# Designing a minibinder against a MarR-family protein

An exposed β-strand poses a double chemical problem: its backbone groups need hydrogen-bond partners in place of water, while the side chains around it need a surface that matches their shape and charge. The target here, a helix-turn-helix protein of the MarR (multiple antibiotic resistance) family, presents such a strand amid nonpolar and charged residues. All structures and outcomes are model predictions, so experiments might show different binding effects.

Target sequence: MKFSPDCARNIMLAVEALEPDKTLTIPKLAEMYPDYSEDVINYNCLKLFEARFVVGVTVDVPLKTLPQVSRLYSLTFEGHQALEDMRPTSVWKQAKKAAEDLGSLSLHALAEIAANIVSASISSRFNQ

Starting binder, 64 residues: KVTFYGLDGSPAQLAFIERQIERDYETNLRVKAEGSPEAEEYEILYPKENYEEALAQIRAMMAQ

In silico complex, binder last:
């Protein structure tokens, strides 16, 4: 099962877009993003939990080795901050490239690189 | 086993999650009574034991 930075970012965007008092499920995410299987989406949700970016719940299911995501509720505070930095497509593309060049493709590394790119862009505009 | 992620312990977050678990349980009961095709999905993801465990965990945190 593969960590997909784009899948993780798409899950965060979908969670952010939830109406008040609504929650998100794996079948719904697979419907929204048909290029990803439910297994890939579930795996990337688990990575978002490890990164502490998303609030949710898993259940253990017999005959399955990985926890199964039952509901996603919201972004965490850290998730909101990370997503703002990763939202611009150009920043995201640069962050993925930099992470690949460094040999570290984790959600926290991607978020930190994205934050640095955003900060540098802002500084360049105001210091010119 | 039921595991929650990303909880900050705020009363608003815990109340929201409790409400969602109760709604899922009520939906499961309605779907089973109606014989809907959805009943199998709800039974796999939310058997009675998982609802009870999830509610117990959230309510224990709310009481602190």
């Amino acid at each position: 099962m593969k960590f997909s930075p784009d899948c993780a970012r798409n899950i965060m965007l979908a969670v952010e877009a939830l109406e008040p008092d609504k929650t998100l499920t794996i079948p719904k995410l697979a419907e929204m993003y048909p290029d990803y299987s439910e297994d890939v989406i579930n795996y990337n949700c688990l990575k978002l939990f490890e990164a502490r970016f998303v609030v949710g719940v898993t259940v253990d299911v017999p005959l399955k080795t990985l926890p199964q995501v039952s509901r996603l509720y919201s972004l965490t505070f850290e998730g909101h901050q990370a997503l703002e930095d990763m939202r611009p497509t150009s920043v995201w593309k640069q962050a993925k490239k930099a992470a690949e060049d460094l040999g570290s493709l984790s959600l926290h590394a991607l978020a930190e690189i994205a934050a640095n790119i955003v900060s540098a862009s802002i500084s360049s505009r105001f210091n010119q | 086993k039921v595991t929650f992620y990303g909880l900050d312990g705020s009363p608003a977050q815990l109340a929201f999650i409790e409400r969602q678990i109760e709604r899922d349980y009520e939906t499961n009961l309605r779907v089973k009574a109606e014989g809907s095709p959805e009943a199998e999905e709800y039974e796999i993801l939310y058997p009675k034991e998982n609802y009870e465990e999830a509610l117990a965990q959230i309510r224990a945190m709310m009481a602190q």

At the start, binder K1, T3 and Y5 pair backbone to backbone with target D60, T58 and G56. Binder F4, F16, I17 and Q20 gather around target Y73, while binder R19 and D24 form salt bridges with target D21 and R71. Each mutant is built on, and compared with, the best design so far. All substitutions are in the binder.

## 1. Positions 4, 17 and 46

With F4->Y, I17->M and Y46->Q, the mutant is inferior by the score. Strand residue 4 keeps target V57 but loses target Y73, which helical residue 17 still touches. In the second helix, glutamine gives up Y46's hydrogen bond to target S70 and its packing against target S70 and R71. That loss is a plausible cause, though the substitutions cannot be separated.

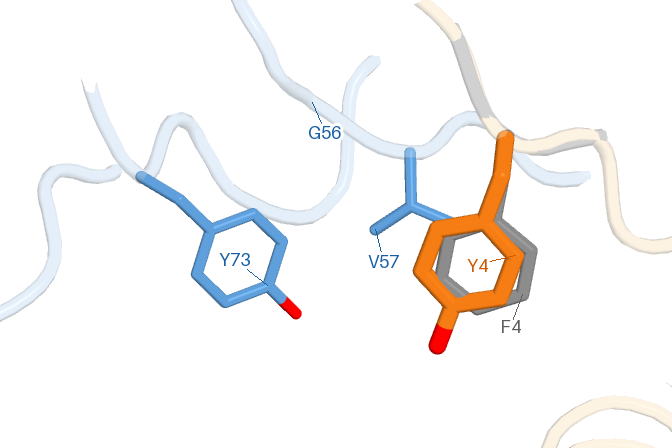
F4->Y beside target G56, V57 and Y73, with the old side chain gray, the new one orange and target residues blue. Here and below, any dashes link polar atoms that lie close in one sampled model; the text counts only contacts that most of the models share.

## 2. Positions 2, 21 and 46

V2->F, I21->G and Y46->L give a far inferior score, and the complex cannot be modelled reliably. Binder V2 only grazed the target strand, and I21 target Y73. Leucine lacks Y46's hydroxyl, and glycine tends to destabilize helices, so either could contribute.

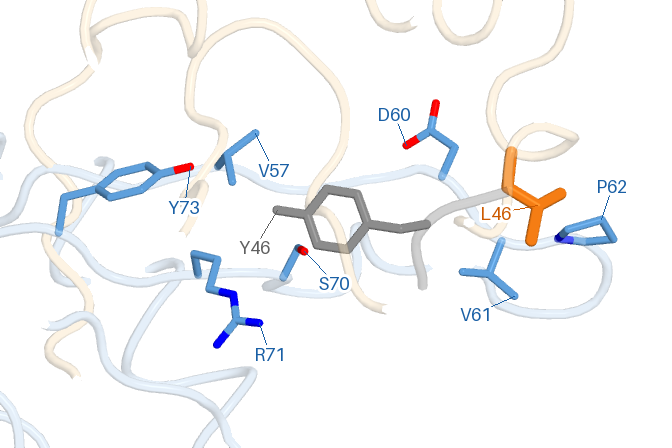
Y46->L, laid onto the earlier design's pose, near target V57, S70 and R71.

## 3. Positions 2, 5 and 16

The mutant carrying V2->E, Y5->L and F16->L is far inferior by the score. Its placement on the target is uncertain. Binder Y5 lay against target F49 and hydrogen-bonded to target T58, while F16 covered target D21 and Y73. Losing both broad rings may remove too much contact surface, although the new charge at position 2 could also matter.

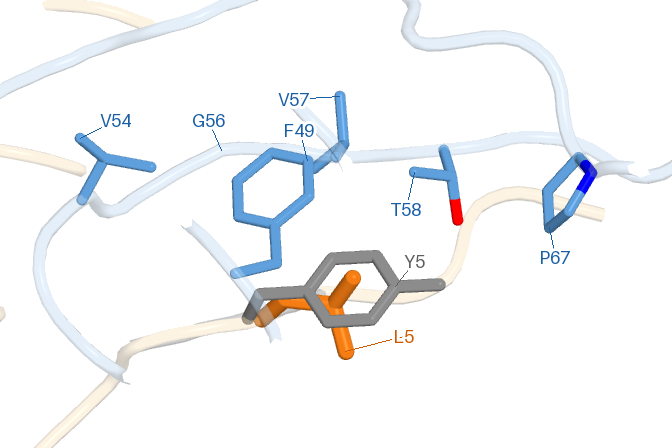
Y5->L with target F49, G56 and T58.

## 4. Position 62

M62->R leaves the score essentially unchanged and is not kept. Neither side chain at this third-helix position makes lasting contact with the target, which probably explains why a charge is tolerated.

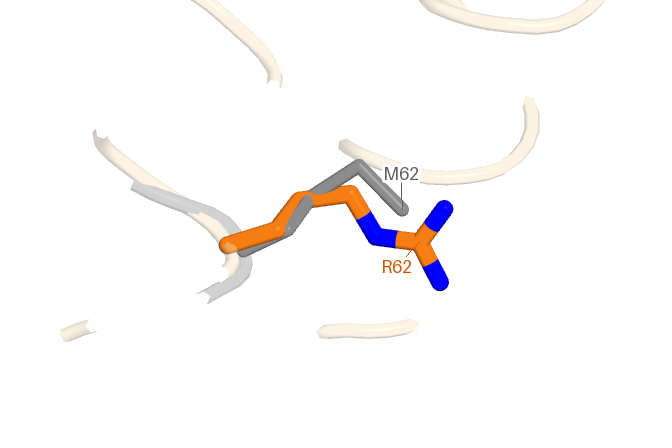
M62->R, with no target residue close enough to be drawn.

## 5. Positions 23, 28 and 61

Together, R23->Q, N28->Y and M61->L are superior by the score, and this mutant becomes the best design so far. Binder R23 only brushed target D21, and none of the new helical residues holds a target contact. Elsewhere, binder N50 gains target V59 and F4 loses target Y73. The contacts do not explain the gain, and no single substitution can be credited.

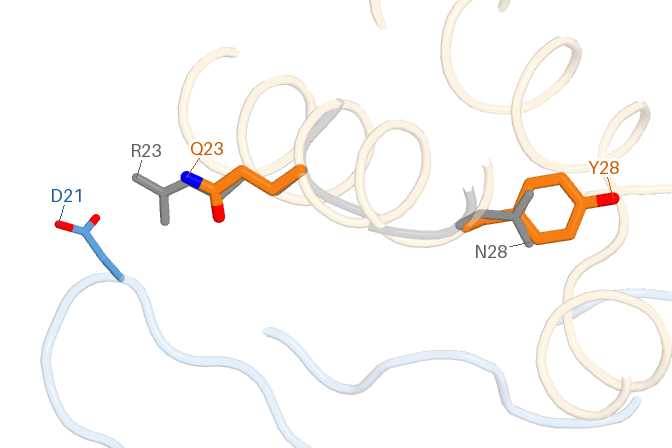
R23->Q and N28->Y, with target D21.

## 6. Position 4

F4->L is inferior by the score. Leucine still meets target V57, and binder Y5 now does too. Hydrophobicity alone therefore seems insufficient here; the flat phenyl ring may fit the strand surface better.

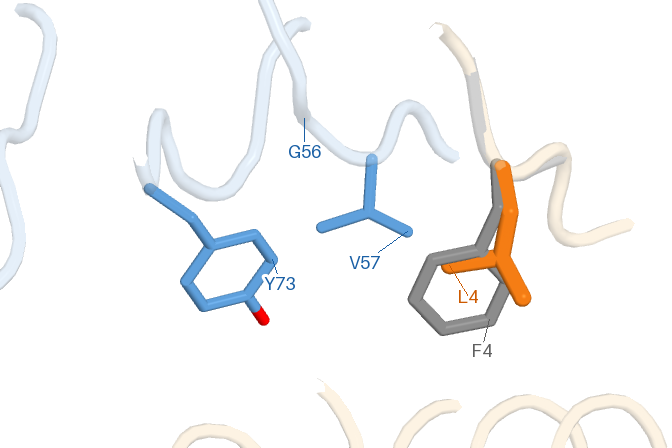
F4->L beside target G56, V57 and Y73.

## 7. Position 41

For E41->Y the score is about level, so it is set aside. The tyrosine reaches from the second helix to target P27, where glutamate had no stable contact. Binder F4 regains target Y73 while N50 loses target V59. An added contact need not bring a net benefit.

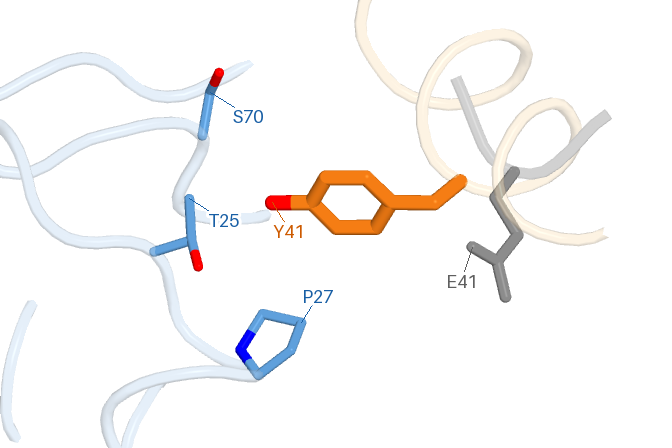
E41->Y with target T25, P27 and S70.

## 8. Position 4

Substituting F4->I gives an inferior score. Isoleucine suits β-strands and retains target V57, but binder F16 loses target D21 and Y73. New contacts from binder I17 to target V55 and binder Y42 to target R71 do not compensate. The phenyl ring may help seat the neighbouring helix.

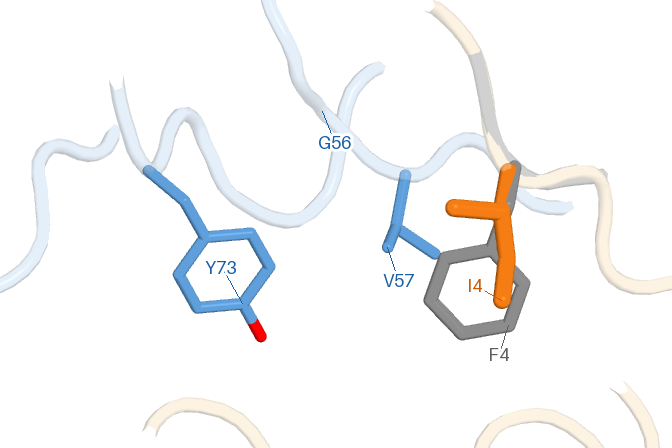
F4->I beside target G56, V57 and Y73.

## 9. Position 19

R19->I makes the mutant far inferior by the score, with no dependable binding geometry predicted. Arginine reached from the first helix to the carboxylate of target D21, a pairing that a short, uncharged side chain cannot make. Since this substitution stands alone, it strongly suggests that the salt bridge helps anchor the modelled complex.

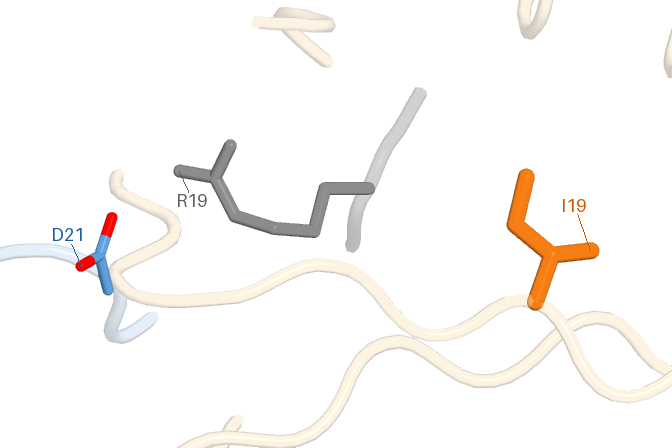
R19->I, laid onto the earlier design's pose, with target D21.

## 10. Positions 5, 7 and 13

Combining Y5->L, L7->P and Q13->M is far inferior by the score, and the binder has no convincing placement. Binder L7 and Q13 only skimmed target V55. Suspicion falls again on losing Y5's ring and hydroxyl, but proline could also distort the loop after the strand.

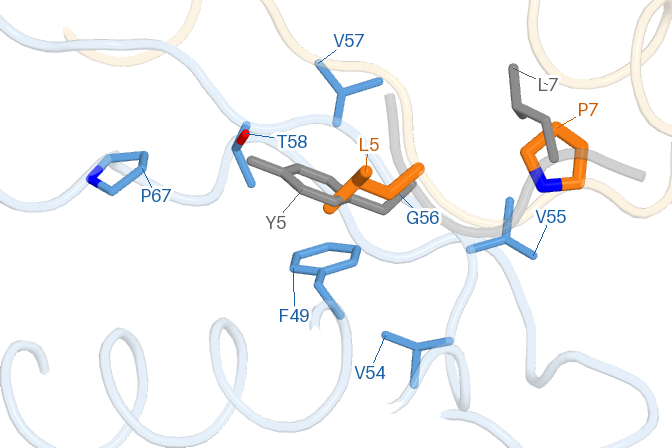
Y5->L and L7->P near target F49, V55 and T58.

## 11. Positions 1, 13 and 45

K1->Y, Q13->K and L45->Y yield a mutant that is inferior by the score. Residue 1 keeps its backbone hydrogen bond to target D60. Residue 13 shifts its faint contact from target V55 to target S74 through T76, and residue 45 trades a light touch on target V59 for packing against target Q68. These contacts reveal no clear cause.

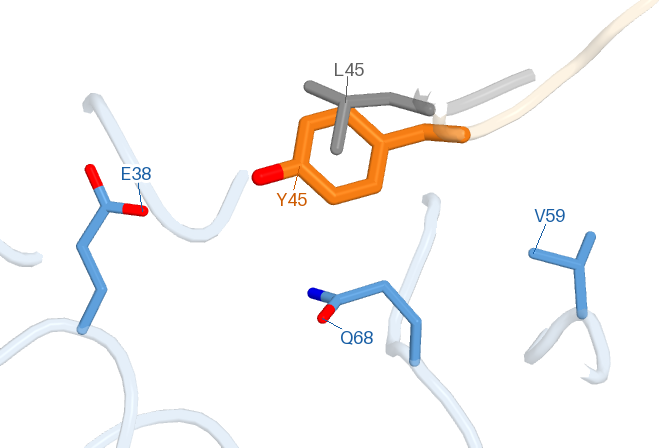
L45->Y with target E38, V59 and Q68.

## 12. Positions 2, 20 and 46

With V2->L, Q20->Y and Y46->Q, the score is inferior. Leucine settles against target V57 and V59, and the new tyrosine adds target D21 to Q20's partners, target T23 and Y73. However, binder F16 loses target D21 and Y73, perhaps displaced by the new ring. Residue 46 lets go of target V59 and S70, and binder N50 of target V59. The losses appear to outweigh the gains.

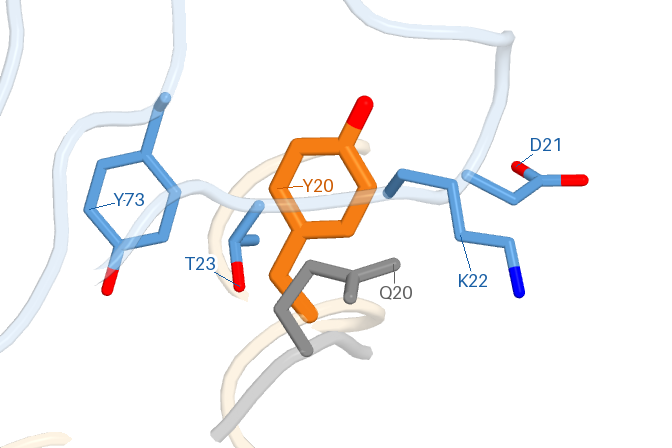
Q20->Y with target D21, T23 and Y73.

## 13. Position 2

On its own, V2->Q is inferior by the score. Valine lightly touched target V57, T58 and V59; glutamine rests against target V59, which binder N50 loses. A long polar side chain may be a poor match for this nonpolar patch.

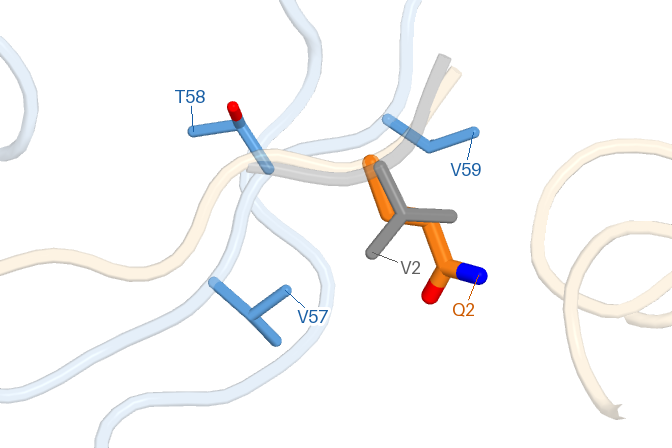
V2->Q with target V57, T58 and V59.

## 14. Positions 1, 4 and 16

The set K1->E, F4->P and F16->V is far inferior by the score. Glutamate keeps the backbone bond to target D60 but brings two negative charges together. Proline, a poor strand former, only grazes target G56 and V57. Valine retains target Y73 but loses target D21. Each could contribute, and a new hydrogen bond between binder L45 and target S70 does not offset them.

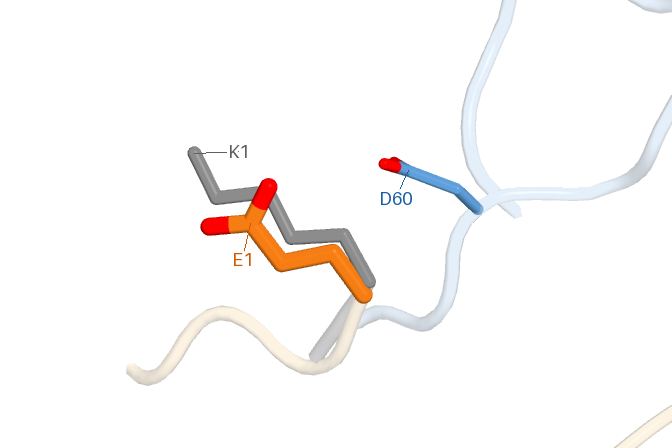
K1->E beside target D60.

## 15. Position 47

P47->N is far superior by the score and becomes the best design so far. Neither residue at this loop position has a stable target contact. Yet binder F4 regains target Y73, Y5 gains target V57, and L45 gains target S70. Proline restricts backbone angles, so replacing it may let the nearby interface settle more closely.

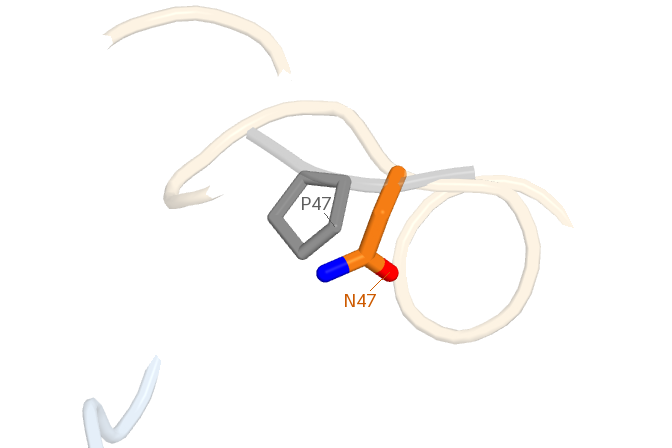
P47->N, with no target residue close enough to be drawn.

## 16. Position 6

G6->D scores much the same and is not carried forward. Glycine, just past the strand, skimmed target V54, V55 and T76. Aspartate contacts target T76 and forms a salt bridge with target R52, while binder L45 gains target Q68. The cost of stripping water from the charges may cancel their attraction.

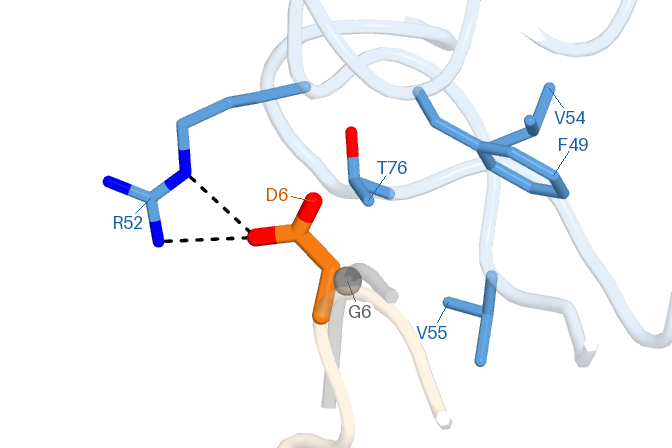
G6->D with target R52, V55 and T76.

## 17. Position 2

V2->P makes little difference to the score and is not retained. Like valine, proline only brushes target V57, T58 and V59. Binder L45 gains target Q68 and Y5 loses target V57. A compact nonpolar residue seems adequate here.

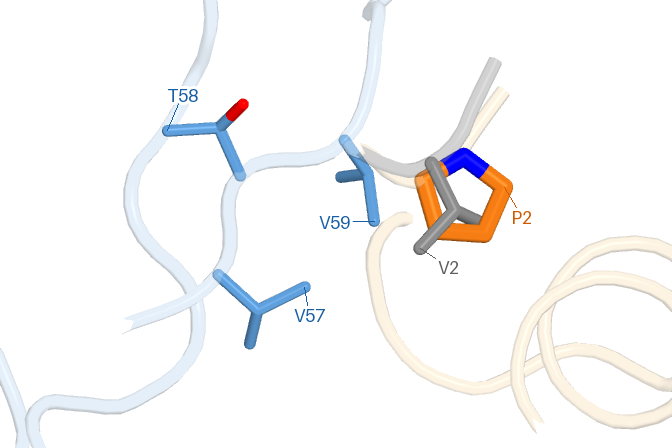
V2->P with target V57, T58 and V59.

## The resulting design and what the target wants

The overall best is mutant 15, which carries R23->Q, N28->Y, P47->N and M61->L. It is far superior to the start by the score, and its interface is predicted with confidence.

Final sequence: KVTFYGLDGSPAQLAFIERQIEQDYETYLRVKAEGSPEAEEYEILYNKENYEEALAQIRALMAQ

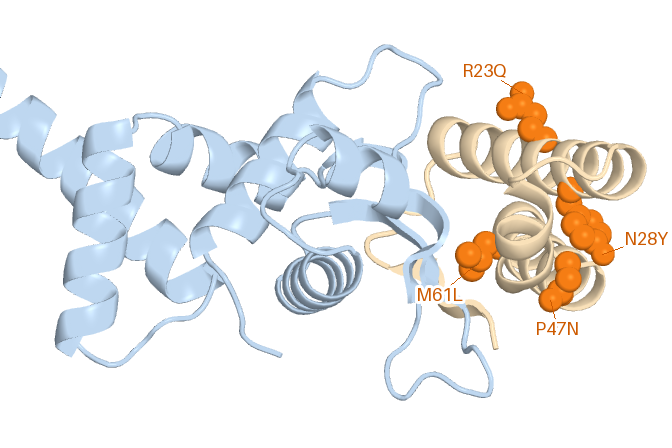
The whole final complex, with the target pale blue, the binder pale orange and side chains that differ from the start as orange spheres.

The predictions favor a binder strand paired with target G56, T58 and D60, carrying phenylalanine at position 4 against target V57 and Y73 and a compact nonpolar residue at position 2. In the first helix they favor R19 opposite target D21. Binder F16, I17 and Q20 cover target Y73, and D24 pairs with target R71.

The rings of binder Y5, by target F49 and T58, and Y46, by target S70, also look worth keeping, though these positions and F16 were only altered alongside others. Both improvements come from residues with little or no target contact, most clearly asparagine in place of proline at position 47.

The predictions argue against aliphatic replacements for binder F4, losing the positive charge at position 19, glutamine at position 2 and, less certainly, an acid next to target D60. Extra contacts at the rim bring no clear predicted benefit.